The target is a bacterial protein of the nuclear transport factor 2 family. The site, approached here by a nanobody, combines helical surfaces with neighboring loops that expose backbone groups for hydrogen bonding.

Target sequence: MGAEENKRIAIETWSAMGKGQLDAAMANMSDNVSWLVPGTIPGVSGVKRGKEEIRKFMSGIGQVFPEGLQSEVRKSYVDGDTVILELVNRGKVANGKFYENDYCFVFEFEAGKIRRIREYVDTQKAKEILFS

Starting nanobody: EVQVVESGGGLVQPGGSLRLSCAASGFTLDPDEISLGWYRQAPGNQHERVAIIIIRDITHYPDSVKGRFTISRDNAKNTGYLQMNSLKSEDTAVYYCAARDGGNLRDVYWGQGTQVTVSS

The two are predicted to dock like this:
Amino acid sequence: MGAEENKRIAIETWSAMGKGQLDAAMANMSDNVSWLVPGTIPGVSGVKRGKEEIRKFMSGIGQVFPEGLQSEVRKSYVDGDTVILELVNRGKVANGKFYENDYCFVFEFEAGKIRRIREYVDTQKAKEILFS
Amino acid sequence: EVQVVESGGGLVQPGGSLRLSCAASGFTLDPDEISLGWYRQAPGNQHERVAIIIIRDITHYPDSVKGRFTISRDNAKNTGYLQMNSLKSEDTAVYYCAARDGGNLRDVYWGQGTQVTVSS
């Protein structure tokens, strides 16, 4: 019950983010939420802490994908308060190119809210498409 | 009310320059949240994007204007700009600016347009 609810919330949150509906997405996050993107992509990699930093990060994603991102969940796992999603994101980049990439998202929940997000992605592809 | 308004259009000779302005009112052109684009449409032609500026001042231009046009913004004046150099007769069009909220993609604010005519 709680695990399935957390999975629903993770999927709904990412869907809202992809549609550029940040208020809806952030309603499911705790006030001290953090979002890690490992790697060395300037302006993307690193830890975003709290809703203000995450809002700015997601707004930047919306600027890069002005028509949004479409997500296809390939597989999901739940272990306690952790939800893992394997998904594909697709979208038209502001520079006119088409982006498609494979992602693994790890969501850690506390009291029914997203507390931590870890985003794993082909960073070489992301950097080449987003900054070329 | 929330809007953007273009200005700075006019008649110019080939090889000349113009600077278009896009003044925002009712909202802030926050570079962390708002992208700004310039578009043009000549009679009988489709809409063409000629410049866009997004987060961290990343810019993109089509080959038809690359090297001649420069998009910028001045946050203190809540205004975006399009500097157009080395103008050609084929640059004749109505130019529009559009501001888009990266955090709410349904919000696109279009101006009414400003005419640019390049003629000898």

All structures and effects on binding described here are computed, not measured. Each variant is compared with the baseline, the best design so far. Substitutions are always in the binder, and target residues are labeled as such.

## Variant 1: CDR3

R100->K/G103->W/L105->R changes three contacting residues. R100 rests on target P66, G103 makes a backbone hydrogen bond with target L22, and L105 makes one with target G20 while lying against G20, G62 and P66.

Computed binding goes down sharply, and no reliable binding mode emerges. Tryptophan may be too large where glycine brings the two backbones together.

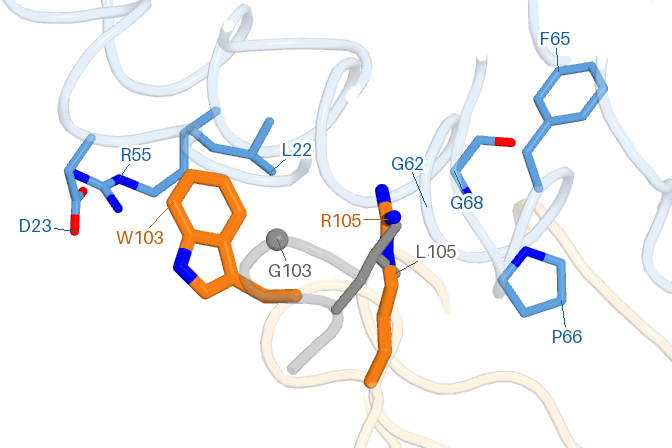
L105->R and G103->W near target L22, G62 and P66, with old side chains gray, new ones orange and target residues blue. Only one of the repeated predictions is pictured each time, with dashes for its possible hydrogen bonds; the discussion ignores those that don't recur across predictions.

## Variant 2: all three CDRs

In E33->N/I55->R/G102->E, the original E33 touches target S59, I55 touches target G60 and bonds through its backbone to target Q63, and G102 grazes the same helix.

The variant is predicted to bind far worse. Its placement is uncertain, but long, charged side chains plausibly crowd the helix.

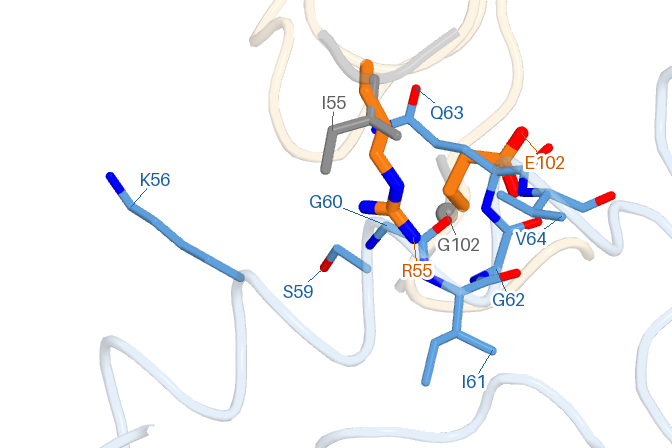
G102->E and I55->R, overlaid on the baseline pose beside target S59, G60 and Q63.

## Variant 3: positions 34, 60 and 105

I34->A/H60->F/L105->R replaces I34, which brushes target Q63, H60, which leans on target N95, and the leucine covering target G20 and G62.

It comes out far behind in the prediction, without a convincing complex. Arginine at 105, shared with variant 1, may suit that glycine-lined patch poorly.

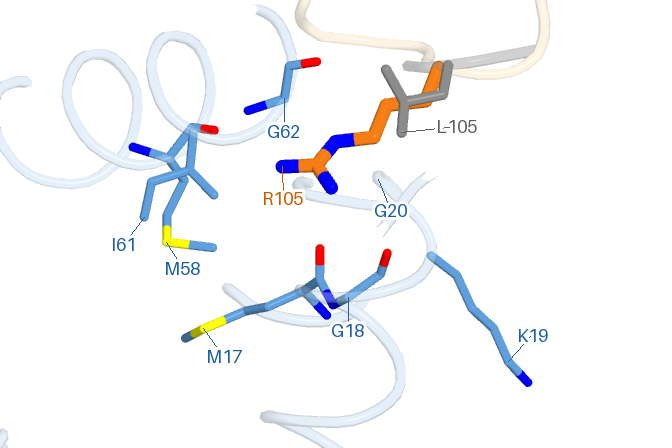
L105->R, placed on the baseline pose near target K19, G20 and G62.

## Variant 4: CDR2

I58->R/H60->Y alters I58, which has no lasting target contact, and the histidine against target N95.

The pair is expected to hurt badly. With no dependable pose, the contacts offer no explanation.

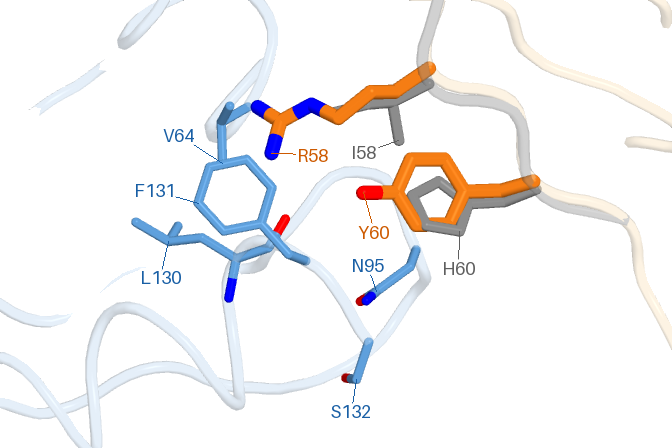
H60->Y and I58->R, superimposed on the baseline pose near target N95, L130 and F131.

## Variant 5: positions 32, 58 and 100

D32->S/I58->F/R100->W replaces D32, which forms a salt bridge with target K56 and a backbone bond to Q63, along with the unengaged I58 and the arginine on target P66.

Computed binding drops steeply, leaving the pose unresolved. Lost charge pairing or a bulky ring at 100 could be responsible.

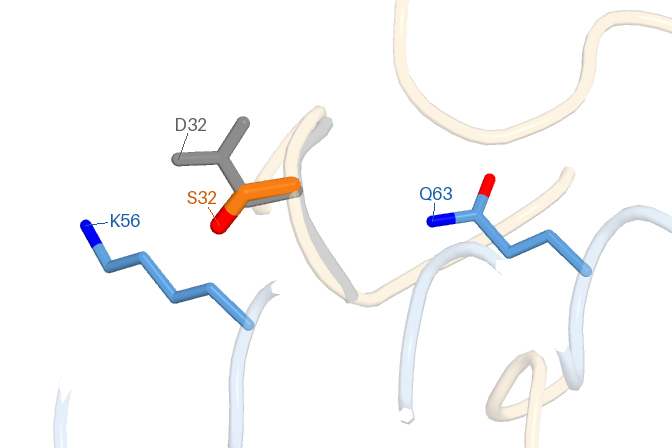
D32->S, overlaid on the baseline pose with target K56 and Q63.

## Variant 6: positions 34, 56 and 100

I34->M/R56->G/R100->I affects light contact with target Q63, the hydrogen bond from R56 to the target G43 backbone, and packing against target P66.

This variant is predicted to bind much worse and finds no clear placement. Removing two arginines may cost polar contacts, though no single substitution can be blamed.

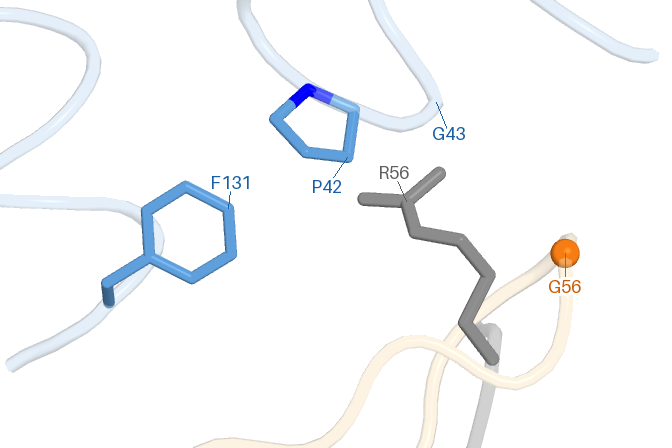
R56->G beside target P42, G43 and F131.

## Variant 7: CDR2

In I55->N/T59->A/H60->Y, I55 contacts target G60 and Q63, T59 has no stable partner, and H60 meets target N95.

The variant comes out ahead in the prediction and becomes the baseline. N55 keeps the backbone bond to target Q63 and adds hydrogen bonds to Q63 and the target G60 backbone. Y60 spans target A94 and N95, and binder I54 also reaches A94, while A59 stays unengaged.

Asparagine's amide probably satisfies polar groups that isoleucine cannot. Together, the gains seem to outweigh losing the P31 and S35 contacts with target Q63 and the R56 bond to target G43.

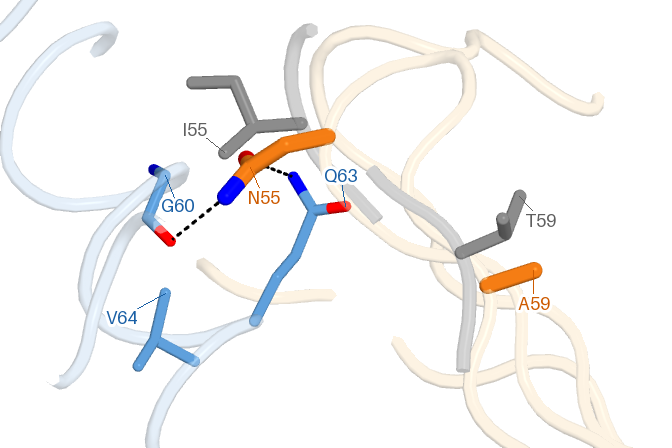
I55->N and T59->A with target G60, Q63 and V64.

## Variant 8: CDR3

G102->S/G103->W/L105->Q replaces two glycines that skim the target around S59, plus the leucine on target G20, G62 and P66.

Computed binding falls a long way, with no trustworthy pose. As in variant 1, the loop may need small residues at its turn and a nonpolar side chain at 105.

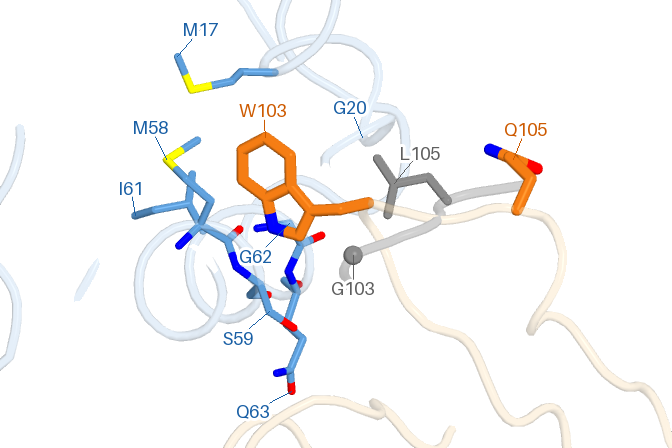
G103->W and L105->Q, set on the baseline pose near target G20, S59 and G62.

## Variant 9: positions 60 and 100

Y60->F/R100->W removes the hydroxyl from the ring against target A94 and N95 and replaces the arginine on target P66.

These substitutions are expected to hurt greatly, and the complex is poorly defined. Each has appeared in an earlier losing variant, so either could be the cause.

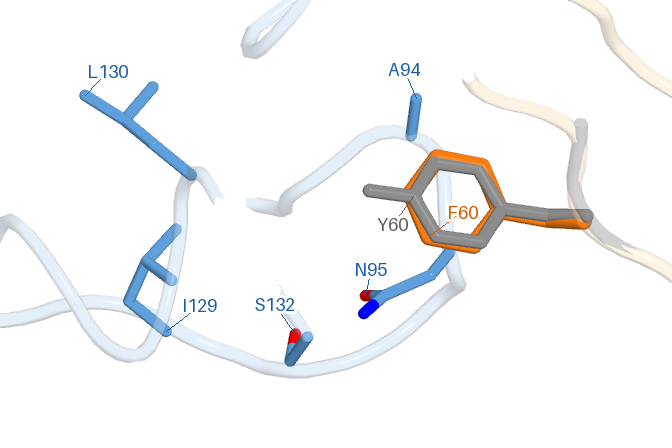
Y60->F, overlaid on the baseline pose near target A94, N95 and L130.

## Variant 10: positions 33 and 105

E33->R/L105->F reverses a charge that now only grazes target S59 and Q63, and enlarges the side chain on target G20, G62 and P66.

Computed binding goes up, and both substitutions are carried forward. F105 retains the backbone bond with target G20 and lies across K19, G20, G62 and G68, while R33 remains peripheral. Glycines leave backbone exposed for a flat ring to cover, making F105 the likelier contributor, although it is not tested alone.

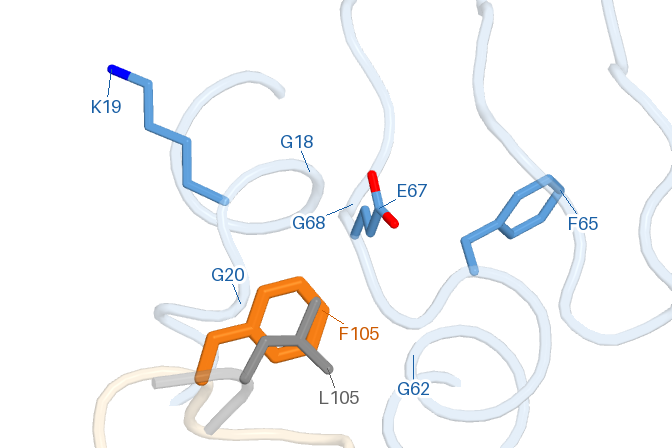
L105->F among target K19, G20, G62 and G68.

## Variant 11: CDR1

D32->Y/S35->M changes two neighbors of target Q63: D32 bonds to it through the backbone, and S35 touches it lightly.

The variant is predicted to bind far worse, with no settled pose. Larger side chains may disturb the hydrogen bonds around that glutamine.

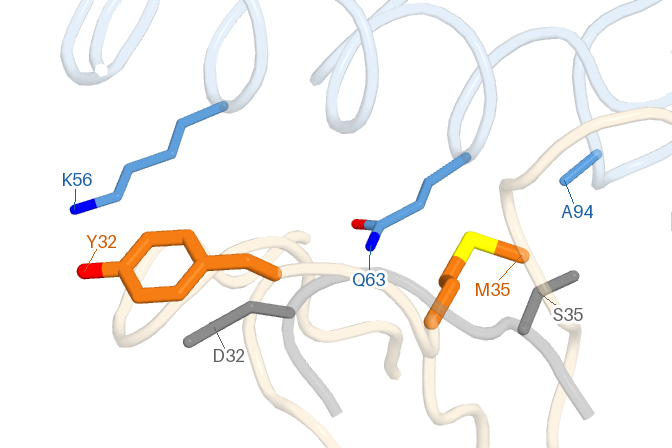
D32->Y and S35->M with target K56, Q63 and A94.

## Variant 12: positions 54, 100 and 105

In I54->S/R100->Y/F105->S, I54 sits against target Q63, V64 and A94, R100 now bonds to the target P66 backbone, and F105 covers the glycine patch.

The prediction puts it far behind and yields no credible complex. The serines probably strip away nonpolar packing, and tyrosine may fit poorly at 100.

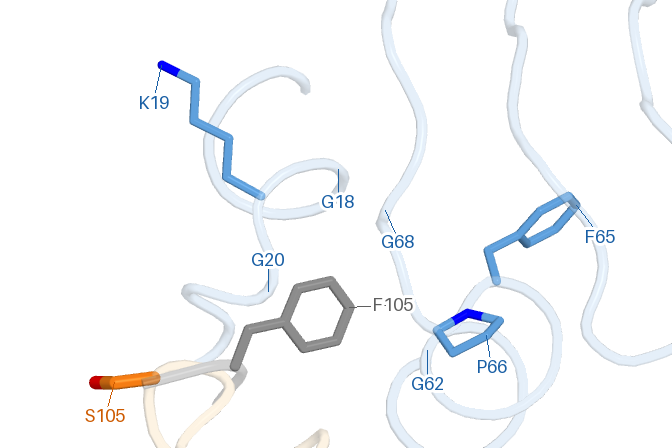
F105->S, placed on the baseline pose near target G20, G62 and G68.

## Variant 13: CDR2

N55->I/A59->T/Y60->H restores three starting residues. N55 hydrogen-bonds to target G60 and Q63, A59 is unengaged, and Y60 covers target A94 and N95.

Computed binding goes down. H60 still touches both partners, but I55 keeps only its backbone bond to target Q63, suggesting that the N55 amide matters most. Elsewhere, P31 regains its bond to target Q63, and R33 settles on target S59, near the like-charged target R55.

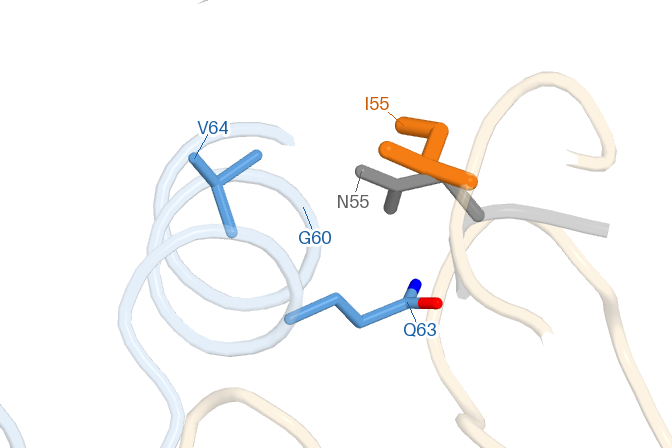
N55->I beside target G60, Q63 and V64.

## Variant 14: positions 58, 100 and 108

I58->R/R100->Q/V108->T changes two residues without persistent contacts, I58 and V108, and the arginine bonded to the target P66 backbone.

It is predicted to bind better and becomes the baseline. R58 hydrogen-bonds to the target L130 backbone and rests on F131, Q100 preserves the bond to target P66, and T108 remains unengaged.

Arginine's reach plausibly extends the interface. Yet R58 with Y60 fares badly in variant 4, so any benefit appears to depend on the surrounding sequence.

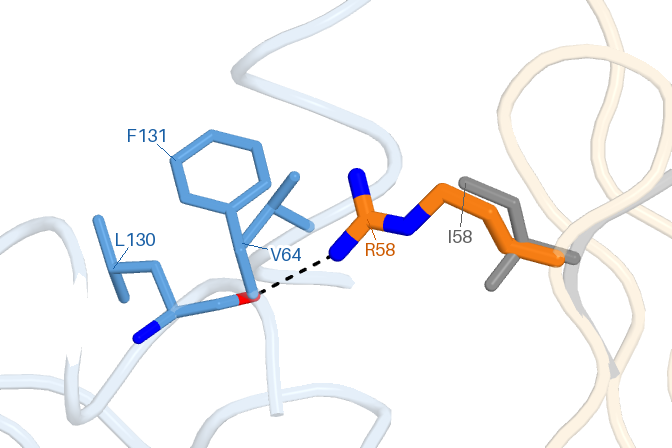
I58->R with target V64, L130 and F131.

## Variant 15: positions 34, 54 and 55

I34->P/I54->M/N55->S surrounds target Q63, which I34 brushes, I54 presses against and N55 hydrogen-bonds.

The combination is expected to hurt severely, and its pose is unreliable. Serine may be too short to replace the amide's bonds, while proline could distort CDR1.

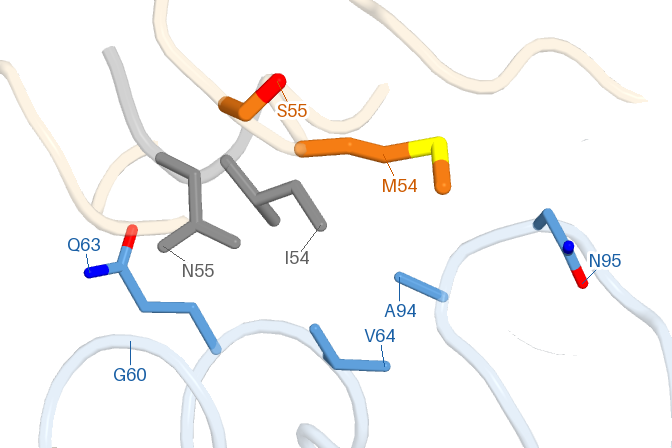
I54->M and N55->S, superimposed on the baseline pose near target G60, Q63, V64 and A94.

## Variant 16: positions 52, 55 and 102

I52->F/N55->H/G102->M enlarges I52 on target A94, N55 on target G60 and Q63, and G102, which skims the same helix.

This variant comes out far behind in the prediction, lacking a clear binding mode. Crowding at these close approaches is a reasonable explanation.

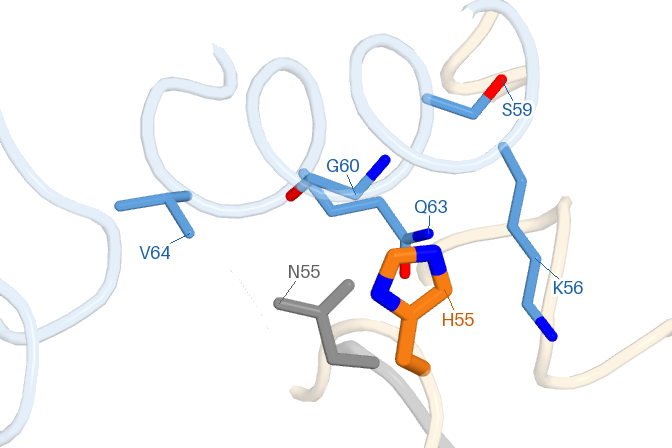
N55->H, overlaid on the baseline pose beside target S59, G60 and Q63.

## What the predictions favor

Variant 14 is the best design overall, with a confidently modelled interface and far better predicted binding than the start. It carries E33->R/I55->N/I58->R/T59->A/H60->Y/R100->Q/L105->F/V108->T.

Final sequence: EVQVVESGGGLVQPGGSLRLSCAASGFTLDPDRISLGWYRQAPGNQHERVAIIINRDRAYYPDSVKGRFTISRDNAKNTGYLQMNSLKSEDTAVYYCAAQDGGNFRDTYWGQGTQVTVSS

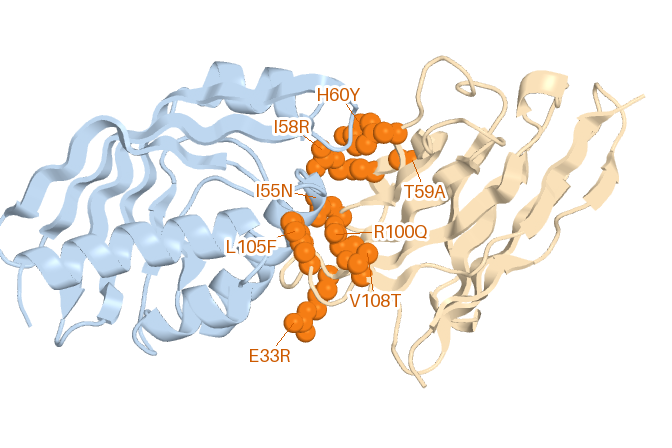
The final complex, with the target pale blue, the binder pale orange and side chains that differ from the start as orange spheres.

The predictions favor a compact amide at binder position 55 for target G60 and Q63, and a flat, nonpolar ring at 105 over the target's glycine patch. Aliphatic I52 and I54, with tyrosine at 60, supply packing around target A94. Long hydrogen-bond donors at 49, 58 and 100 reach the target backbone at A94, L130 and P66, respectively.

They disfavor enlarging G102 or G103, adding bulk at 32 and 35, placing an aromatic ring at 100, or making 105 polar. Because every variant combines substitutions, these preferences are inferences from patterns and contacts, and they may shift with the rest of the sequence.